# Minibinder replacements against a protein adenylyltransferase

The binder covered a largely hydrophobic surface of a protein adenylyltransferase, formed by helices, loops and strands and edged with charged side chains. The starting design was a 79-residue, three-helix minibinder.

Target sequence: MKKQQIKTGWPKGNIVITKEEILKTLAKDKPELQKQFKVSKIALFGSYARGDQQAGSDVDILVEVDPSIGLDFVTLAERIERLLGVSVDLVSSRAVKPRAMKFIQPELIYV

Starting binder: SIARNRLKVLRKVHKLVKAGKYEEAYKVVEDFVKAIWESLDTPDYSPEEQEEQKMIMALPELILLEEIEKLIEKQKAQQ

The predicted pose of the binder on its target:
């Protein structure tokens, strides 16, 4: 069975998450994420930020992280997935080419 | 894109490191550095932009390669 079945095993009360719930949850945990993972900025972008997400869409999260984060980047993604109850596509701002950033920047919603 | 591919690559590396397969993990990161550098060989960037961005964008992976090298050394020292 595809990843969708595994993700439907998350608590039913949080399986349909809204843009507002994502932002609230991230904002609430941001101090701990910053402390544990040396994250300086966290933003929502993509379909959830635009409001055009489809069922099963990953939540696109942009983070500004120290270049020495290493494999804790995976741990950070897993932590955010547990917080939100939905699959996350975690993107480091450092990995976004400057010209591509111009297209993402208008939809960024920082927490 | 490289930005979206990074998490996928690092998930693979993470699994390999957890399995003690440090040399395989090293190769995956090394190949990803090459992919990063190849993605910056484009006429959309001036030569100066290409050089600067190659160093900036690969830095996290270069640091990770150094950390994996330490794991390889520790593993060999335990044998």
């Amino acid at each position: 069975m595809k990843k969708q079945q595994i993700k439907t095993g998350w608590p039913k009360g949080n399986i349909v998450i809204t843009k507002e719930e994502i932002l609230k949850t991230l904002a609430k945990d941001k101090p701990e994420l910053q402390k544990q993972f040396k994250v300086s900025k966290i933003a929502l972008f993509g379909s959830y930020a635009r409001g055009d997400q489809q069922a099963g869409s990953d939540v696109d999260i942009l983070v500004e992280v120290d270049p020495s984060i290493g494999l804790d980047f995976v741990t950070l993604a897993e932590r955010i997935e547990r917080l939100l109850g939905v699959s996350v596509d975690l993107v480091s701002s450092r990995a976004v080419k400057p010209r591509a950033m111009k297209f993402i920047q208008p939809e960024l919603i920082y927490v | 894109s490289i930005a979206r591919n990074r998490l996928k690559v690092l998930r693979k590396v993470h699994k390999l490191v957890k399995a003690g397969k440090y040399e395989e993990a090293y190769k995956v990161v090394e190949d990803f550095v090459k992919a990063i550098w190849e993605s910056l060989d484009t006429p959309d960037y001036s030569p100066e932009e290409q050089e600067e961005q190659k160093m900036i964008m690969a830095l996290p992976e270069l640091i990770l390669l150094e950390e994996i090298e330490k794991l390889i050394e520790k593993q060999k020292a335990q044998q």

All structures and binding effects here were model predictions, and experiments might show otherwise.

Binder helix 1 lay across target L71, F73, V74 and A77, with salt bridges to D60, D89 and E81. Helix 2 reached target K97, and helix 3 touched P67, S68, L71 and the stretch from A95 to P98. Each candidate carried replacements in the best binder so far, called the parent.

## E to V at position 49, L to V at position 64

These helix 3 replacements together were predicted to impair binding. Position 49 had no steady target contact in either form. Binder L64 had rested on target L71; the shorter valine touched both G70 and L71, though perhaps less snugly.

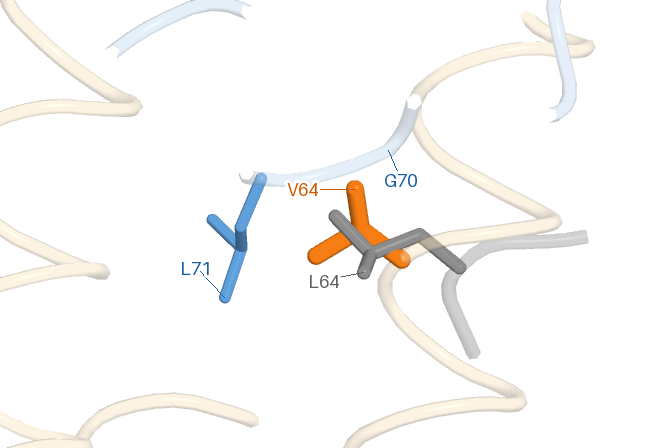
L to V at position 64 near target G70 and L71, with the old side chain gray, the new one orange and target residues blue. Each close-up shows one of several predicted models, with close polar atoms joined by dashes; only those that persist from model to model count as bonds in the text.

## H to I at position 14, P to I at position 60

The model predicted that this pair would greatly impair binding. Binder H14 in helix 1 had covered target L71 and V74, and binder P60 in helix 3 had met P67. The candidate could not be placed reliably. Either branched isoleucine may have fitted poorly where a ring had been.

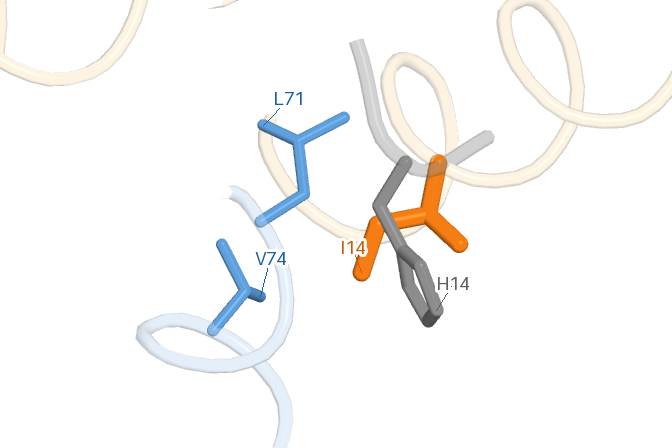
H to I at position 14, with target L71 and V74.

## L to V at position 64

Alone, this replacement was predicted to impair binding severely. Valine again touched target G70 and L71, while binder H14 lost its contact with L71, suggesting that leucine's length supported the surrounding packing. The contacts did not explain why the version that also carried V49 suffered less.

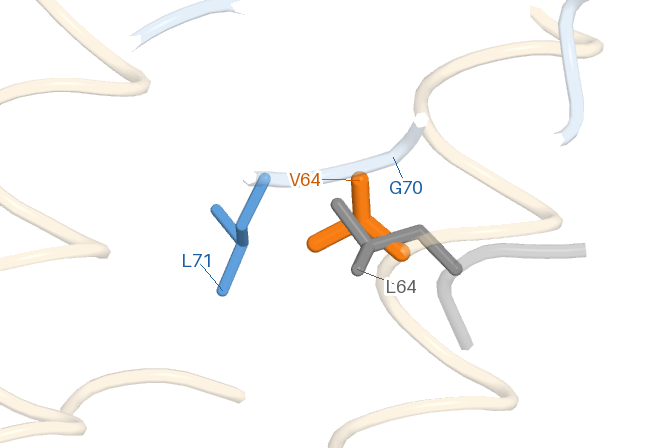
L to V at position 64, with target G70 and L71.

## V to A at position 17, L to W at position 59

Predicted binding was greatly impaired by this pair. Binder V17 in helix 1 had touched target L71, and L59 in helix 3 had touched P67. No dependable binding arrangement emerged. Alanine may have left a gap, or tryptophan may have crowded the target loop.

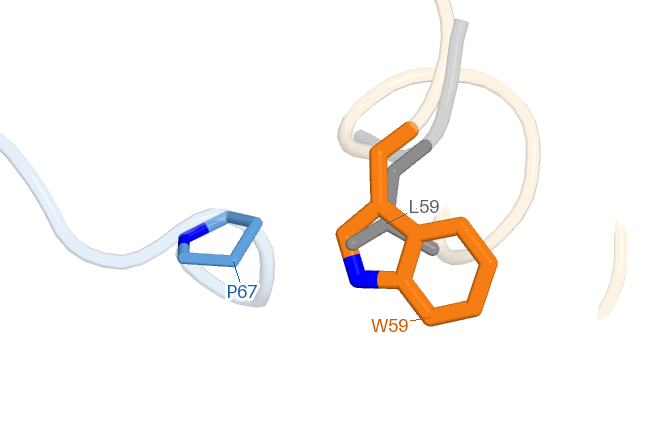
L to W at position 59, overlaid on the parent's pose beside target P67.

## R to L at position 6, P to V at position 60

Together these were predicted to impair binding sharply. Binder R6 in helix 1 had only grazed target S92 and A95, while P60 had rested on P67. The candidate's placement was uncertain. Both candidates lacking binder P60 fared badly, hinting that proline's shape mattered, but neither isolated it.

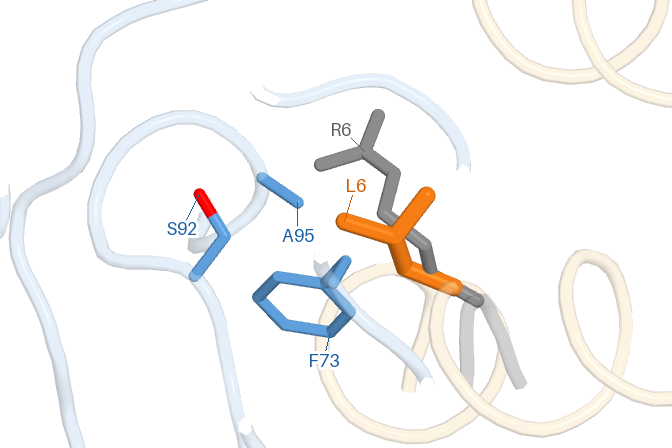
R to L at position 6, with target F73, S92 and A95.

## E to N at position 69

This helix 3 replacement was predicted to improve binding, and the candidate became the parent. Neither side chain touched the target steadily, so contacts did not explain the gain. Removing a negative charge may have helped the acid-rich helix.

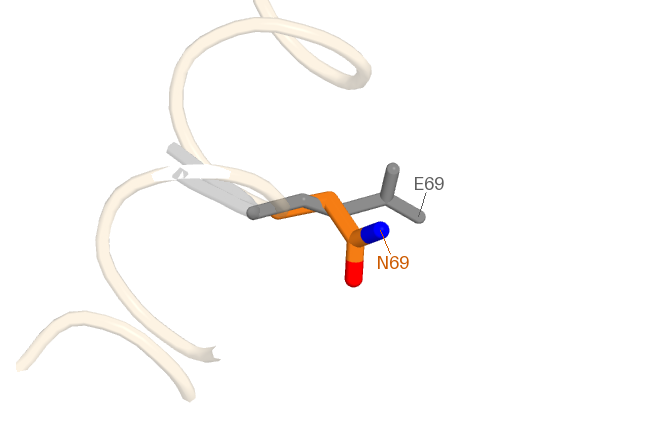
E to N at position 69, with no target residue close enough to draw.

## L to I at position 10

The prediction for this helix 1 replacement was greatly impaired binding. Binder L10 had lain against target F73, and with isoleucine the model found no reliable placement. The two residues are equal in size, so branching next to the backbone probably spoiled the fit.

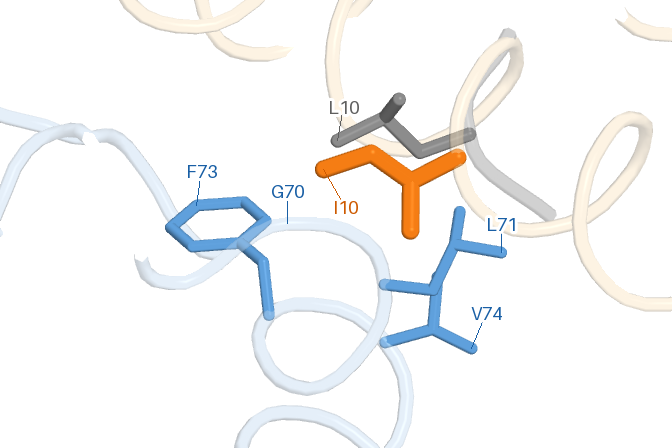
L to I at position 10, overlaid on the parent's pose near target G70, L71, F73 and V74.

## L to F at position 10

Phenylalanine was predicted to impair binding heavily. It kept the contact with target F73 and added G70 and L71, but binder P60 lost contact with target R94. The bulky ring may have shifted the helices. Position 10 seemed to need leucine's shape as well as its hydrophobicity.

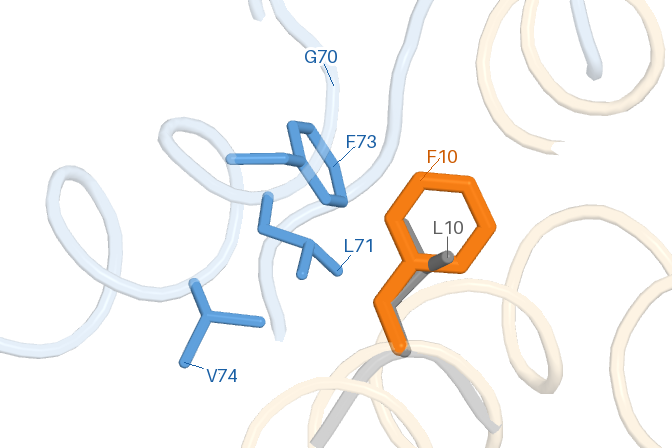
L to F at position 10, with target G70, L71, F73 and V74.

## R to K at position 11, S to G at position 39

This combination was predicted to impair binding. In helix 1, lysine kept arginine's contact with target V74 but lost the salt bridge to E81. Glycine retained the backbone hydrogen bond to target K97, though it may have loosened helix 2. Binder Q53 also left target P98. Neither replacement could be singled out.

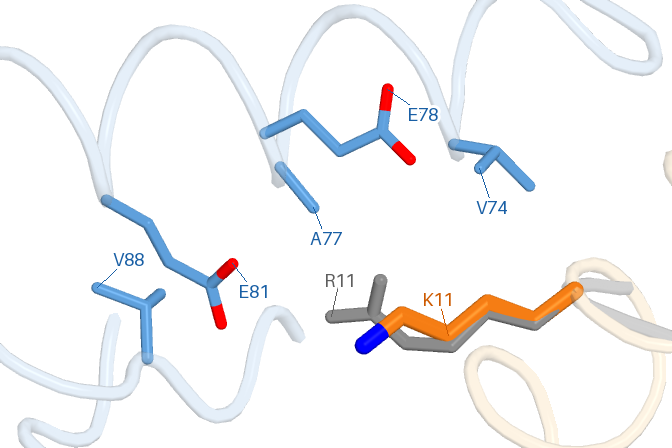
R to K at position 11, with target V74, A77, E78, E81 and V88.

## E to K at position 51

Predicted binding improved with this helix 3 charge reversal, which was carried forward. Position 51 made no steady target contact before or after, but binder S39 gained a second hydrogen bond to target K97. Lysine may have acted indirectly, easing repulsion among neighbouring binder glutamates.

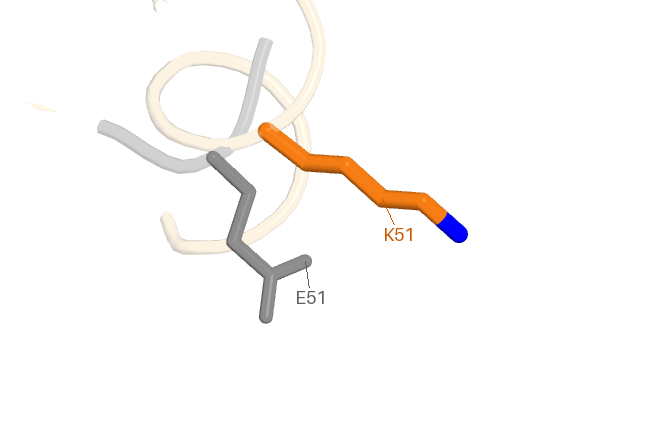
E to K at position 51, with no target residue close enough to draw.

## R to E at position 6, E to H at position 61

The pair was predicted to improve binding, making this candidate the parent. Binder R6 had only brushed target F73, S92 and A95, whereas glutamate, a good acceptor for a hydroxyl, hydrogen-bonded to S92. Position 61 in helix 3 had no steady contact either way. The new bond plausibly helped, but its share was not isolated.

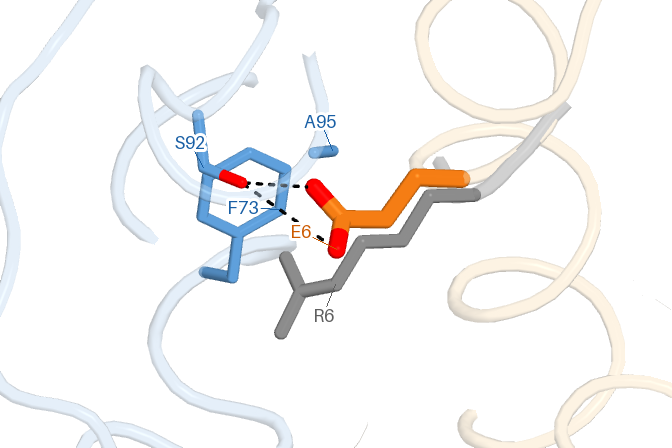
R to E at position 6, with target F73, S92 and A95.

## R to E at position 4

This helix 1 reversal left predicted binding about the same, and the parent stayed. Binder R4 had touched target F45 and formed salt bridges with D60 and D89; glutamate kept none of these. Binder L7 lost target V74, while E6 gained a hydrogen bond to the S92 backbone. The bridges were apparently dispensable, or their loss was offset.

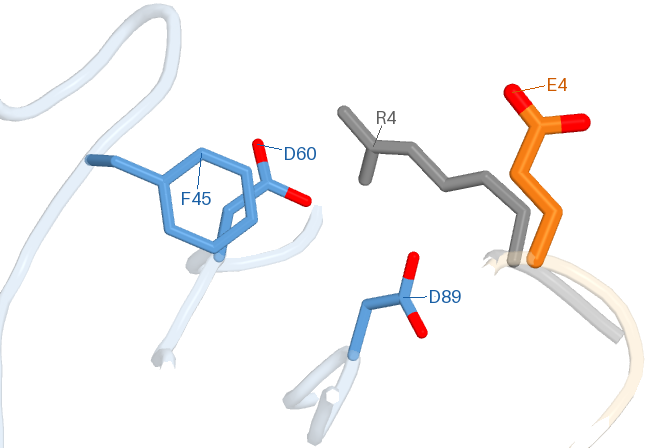
R to E at position 4, with target F45, D60 and D89.

## A to Y at position 3, Q to H at position 53

These replacements were predicted to impair binding. Tyrosine in helix 1 extended alanine's contacts with target A95 and V96 to V91, A100 and I104. Histidine in helix 3 kept target P98 and added K97. However, binder S39 lost both hydrogen bonds to K97, and R4 left target F45. Either ring may have displaced the binder.

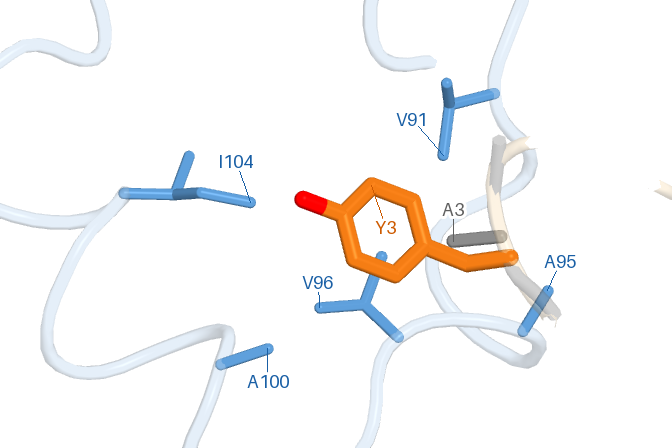
A to Y at position 3, with target V91, A95, V96, A100 and I104.

## Y to F at position 45, Q to D at position 53

Binding was predicted to be impaired by this pair. Binder loop residue Y45 had lain against target K97 and R99; phenylalanine met P98 instead. Aspartate, shorter than glutamine, only skimmed K97 and P98. Binder L40 replaced S39 as the backbone hydrogen-bond partner of K97 but stopped packing against it, and D44 left R99. This rearrangement may have been costly.

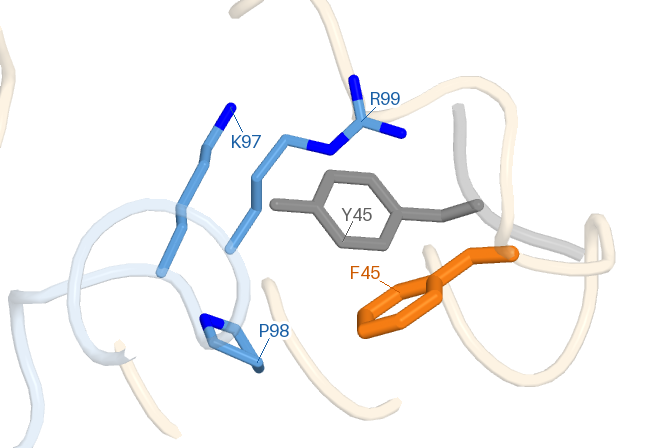
Y to F at position 45, with target K97, P98 and R99.

## R to K at position 4, Q to L at position 53

Predicted binding was essentially unchanged, and neither replacement was kept. Lysine gave up arginine's contacts with target F45 and D60 and only grazed D89. Leucine preserved glutamine's contact with target P98, suggesting that a nonpolar side chain could serve there.

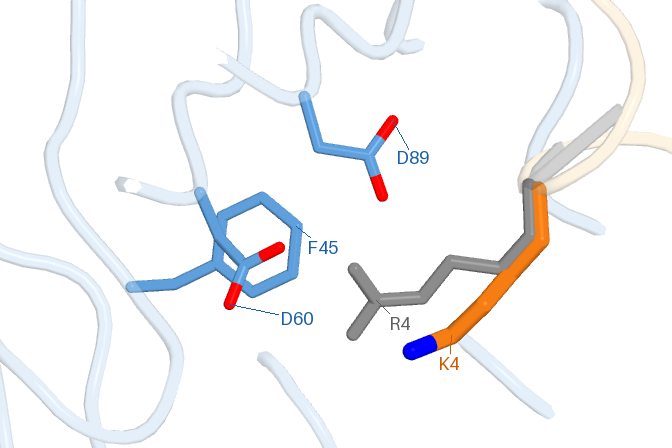
R to K at position 4, with target F45, D60 and D89.

## R to E at position 11

This reversal made little difference to predicted binding and was not retained. Glutamate still touched target V74, but the E81 salt bridge disappeared and binder L7 lost target L90. Losing that bridge therefore seemed an unlikely sole cause of the earlier decline with K11 and G39.

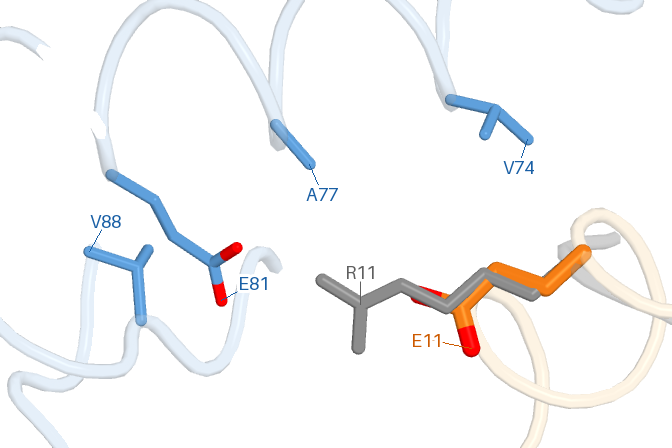
R to E at position 11, with target V74, A77, E81 and V88.

## Y to L at position 45

Leucine was predicted to leave binding much as it was, so the parent remained. It made no steady target contact, giving up tyrosine's packing against target K97 and R99. Those contacts apparently contributed little, casting suspicion on D53 in the earlier pair, though F45 in the binder was never tried alone.

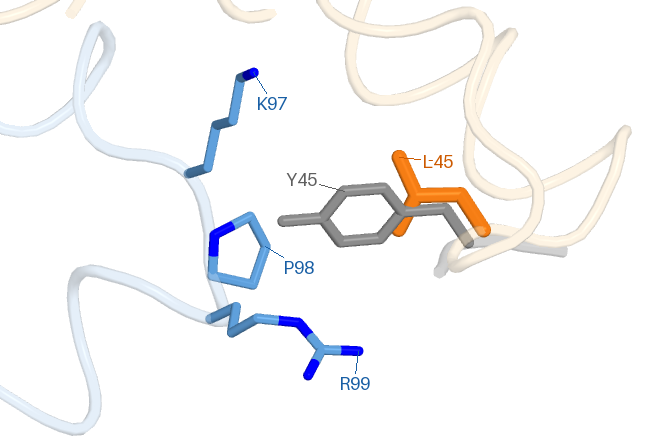
Y to L at position 45, with target K97, P98 and R99.

## The resulting design

The best design carried R to E at position 6, E to K at position 51, E to H at position 61 and E to N at position 69. It was predicted to improve binding greatly over the start, with a confidently modelled interface.

Final binder: SIARNELKVLRKVHKLVKAGKYEEAYKVVEDFVKAIWESLDTPDYSPEEQKEQKMIMALPHLILLEEINKLIEKQKAQQ

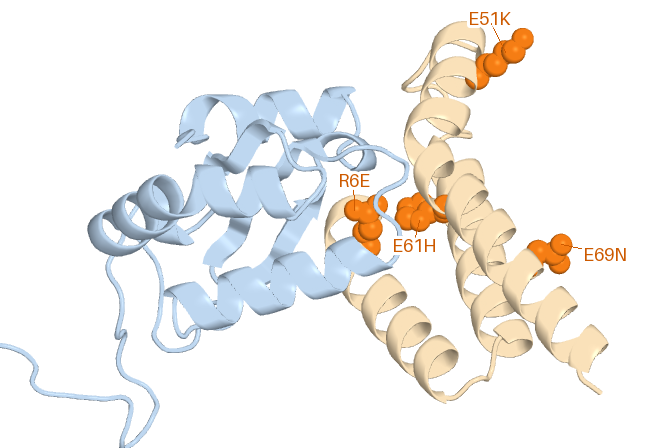
The whole final complex, with the target pale blue, the binder pale orange and side chains that differ from the start as orange spheres.

## What the target wanted

The predictions favored a closely fitted hydrophobic interface, most clearly with leucine at binder position 10 against target F73 and at 64 against L71. Binder L7, V13, H14 and V17 completed that patch, while L59, P60 and I63 covered target P67. Evidence for keeping H14, V17, L59 and P60 came only from paired replacements.

At the edges, the favored design had small A3 against target A95 and V96, E6 bonded to S92, S39 bonded to K97, and Q53 against P98. It also shed three helix 3 glutamates that made no steady target contact. The salt bridges from binder R4 and R11 and the ring of Y45 each appeared dispensable.

The predictions argued against early branching at binder positions 10 and 64, extra bulk at 10 and, less certainly, disturbing the contacts around target K97. Touching more target residues did not by itself improve predicted binding.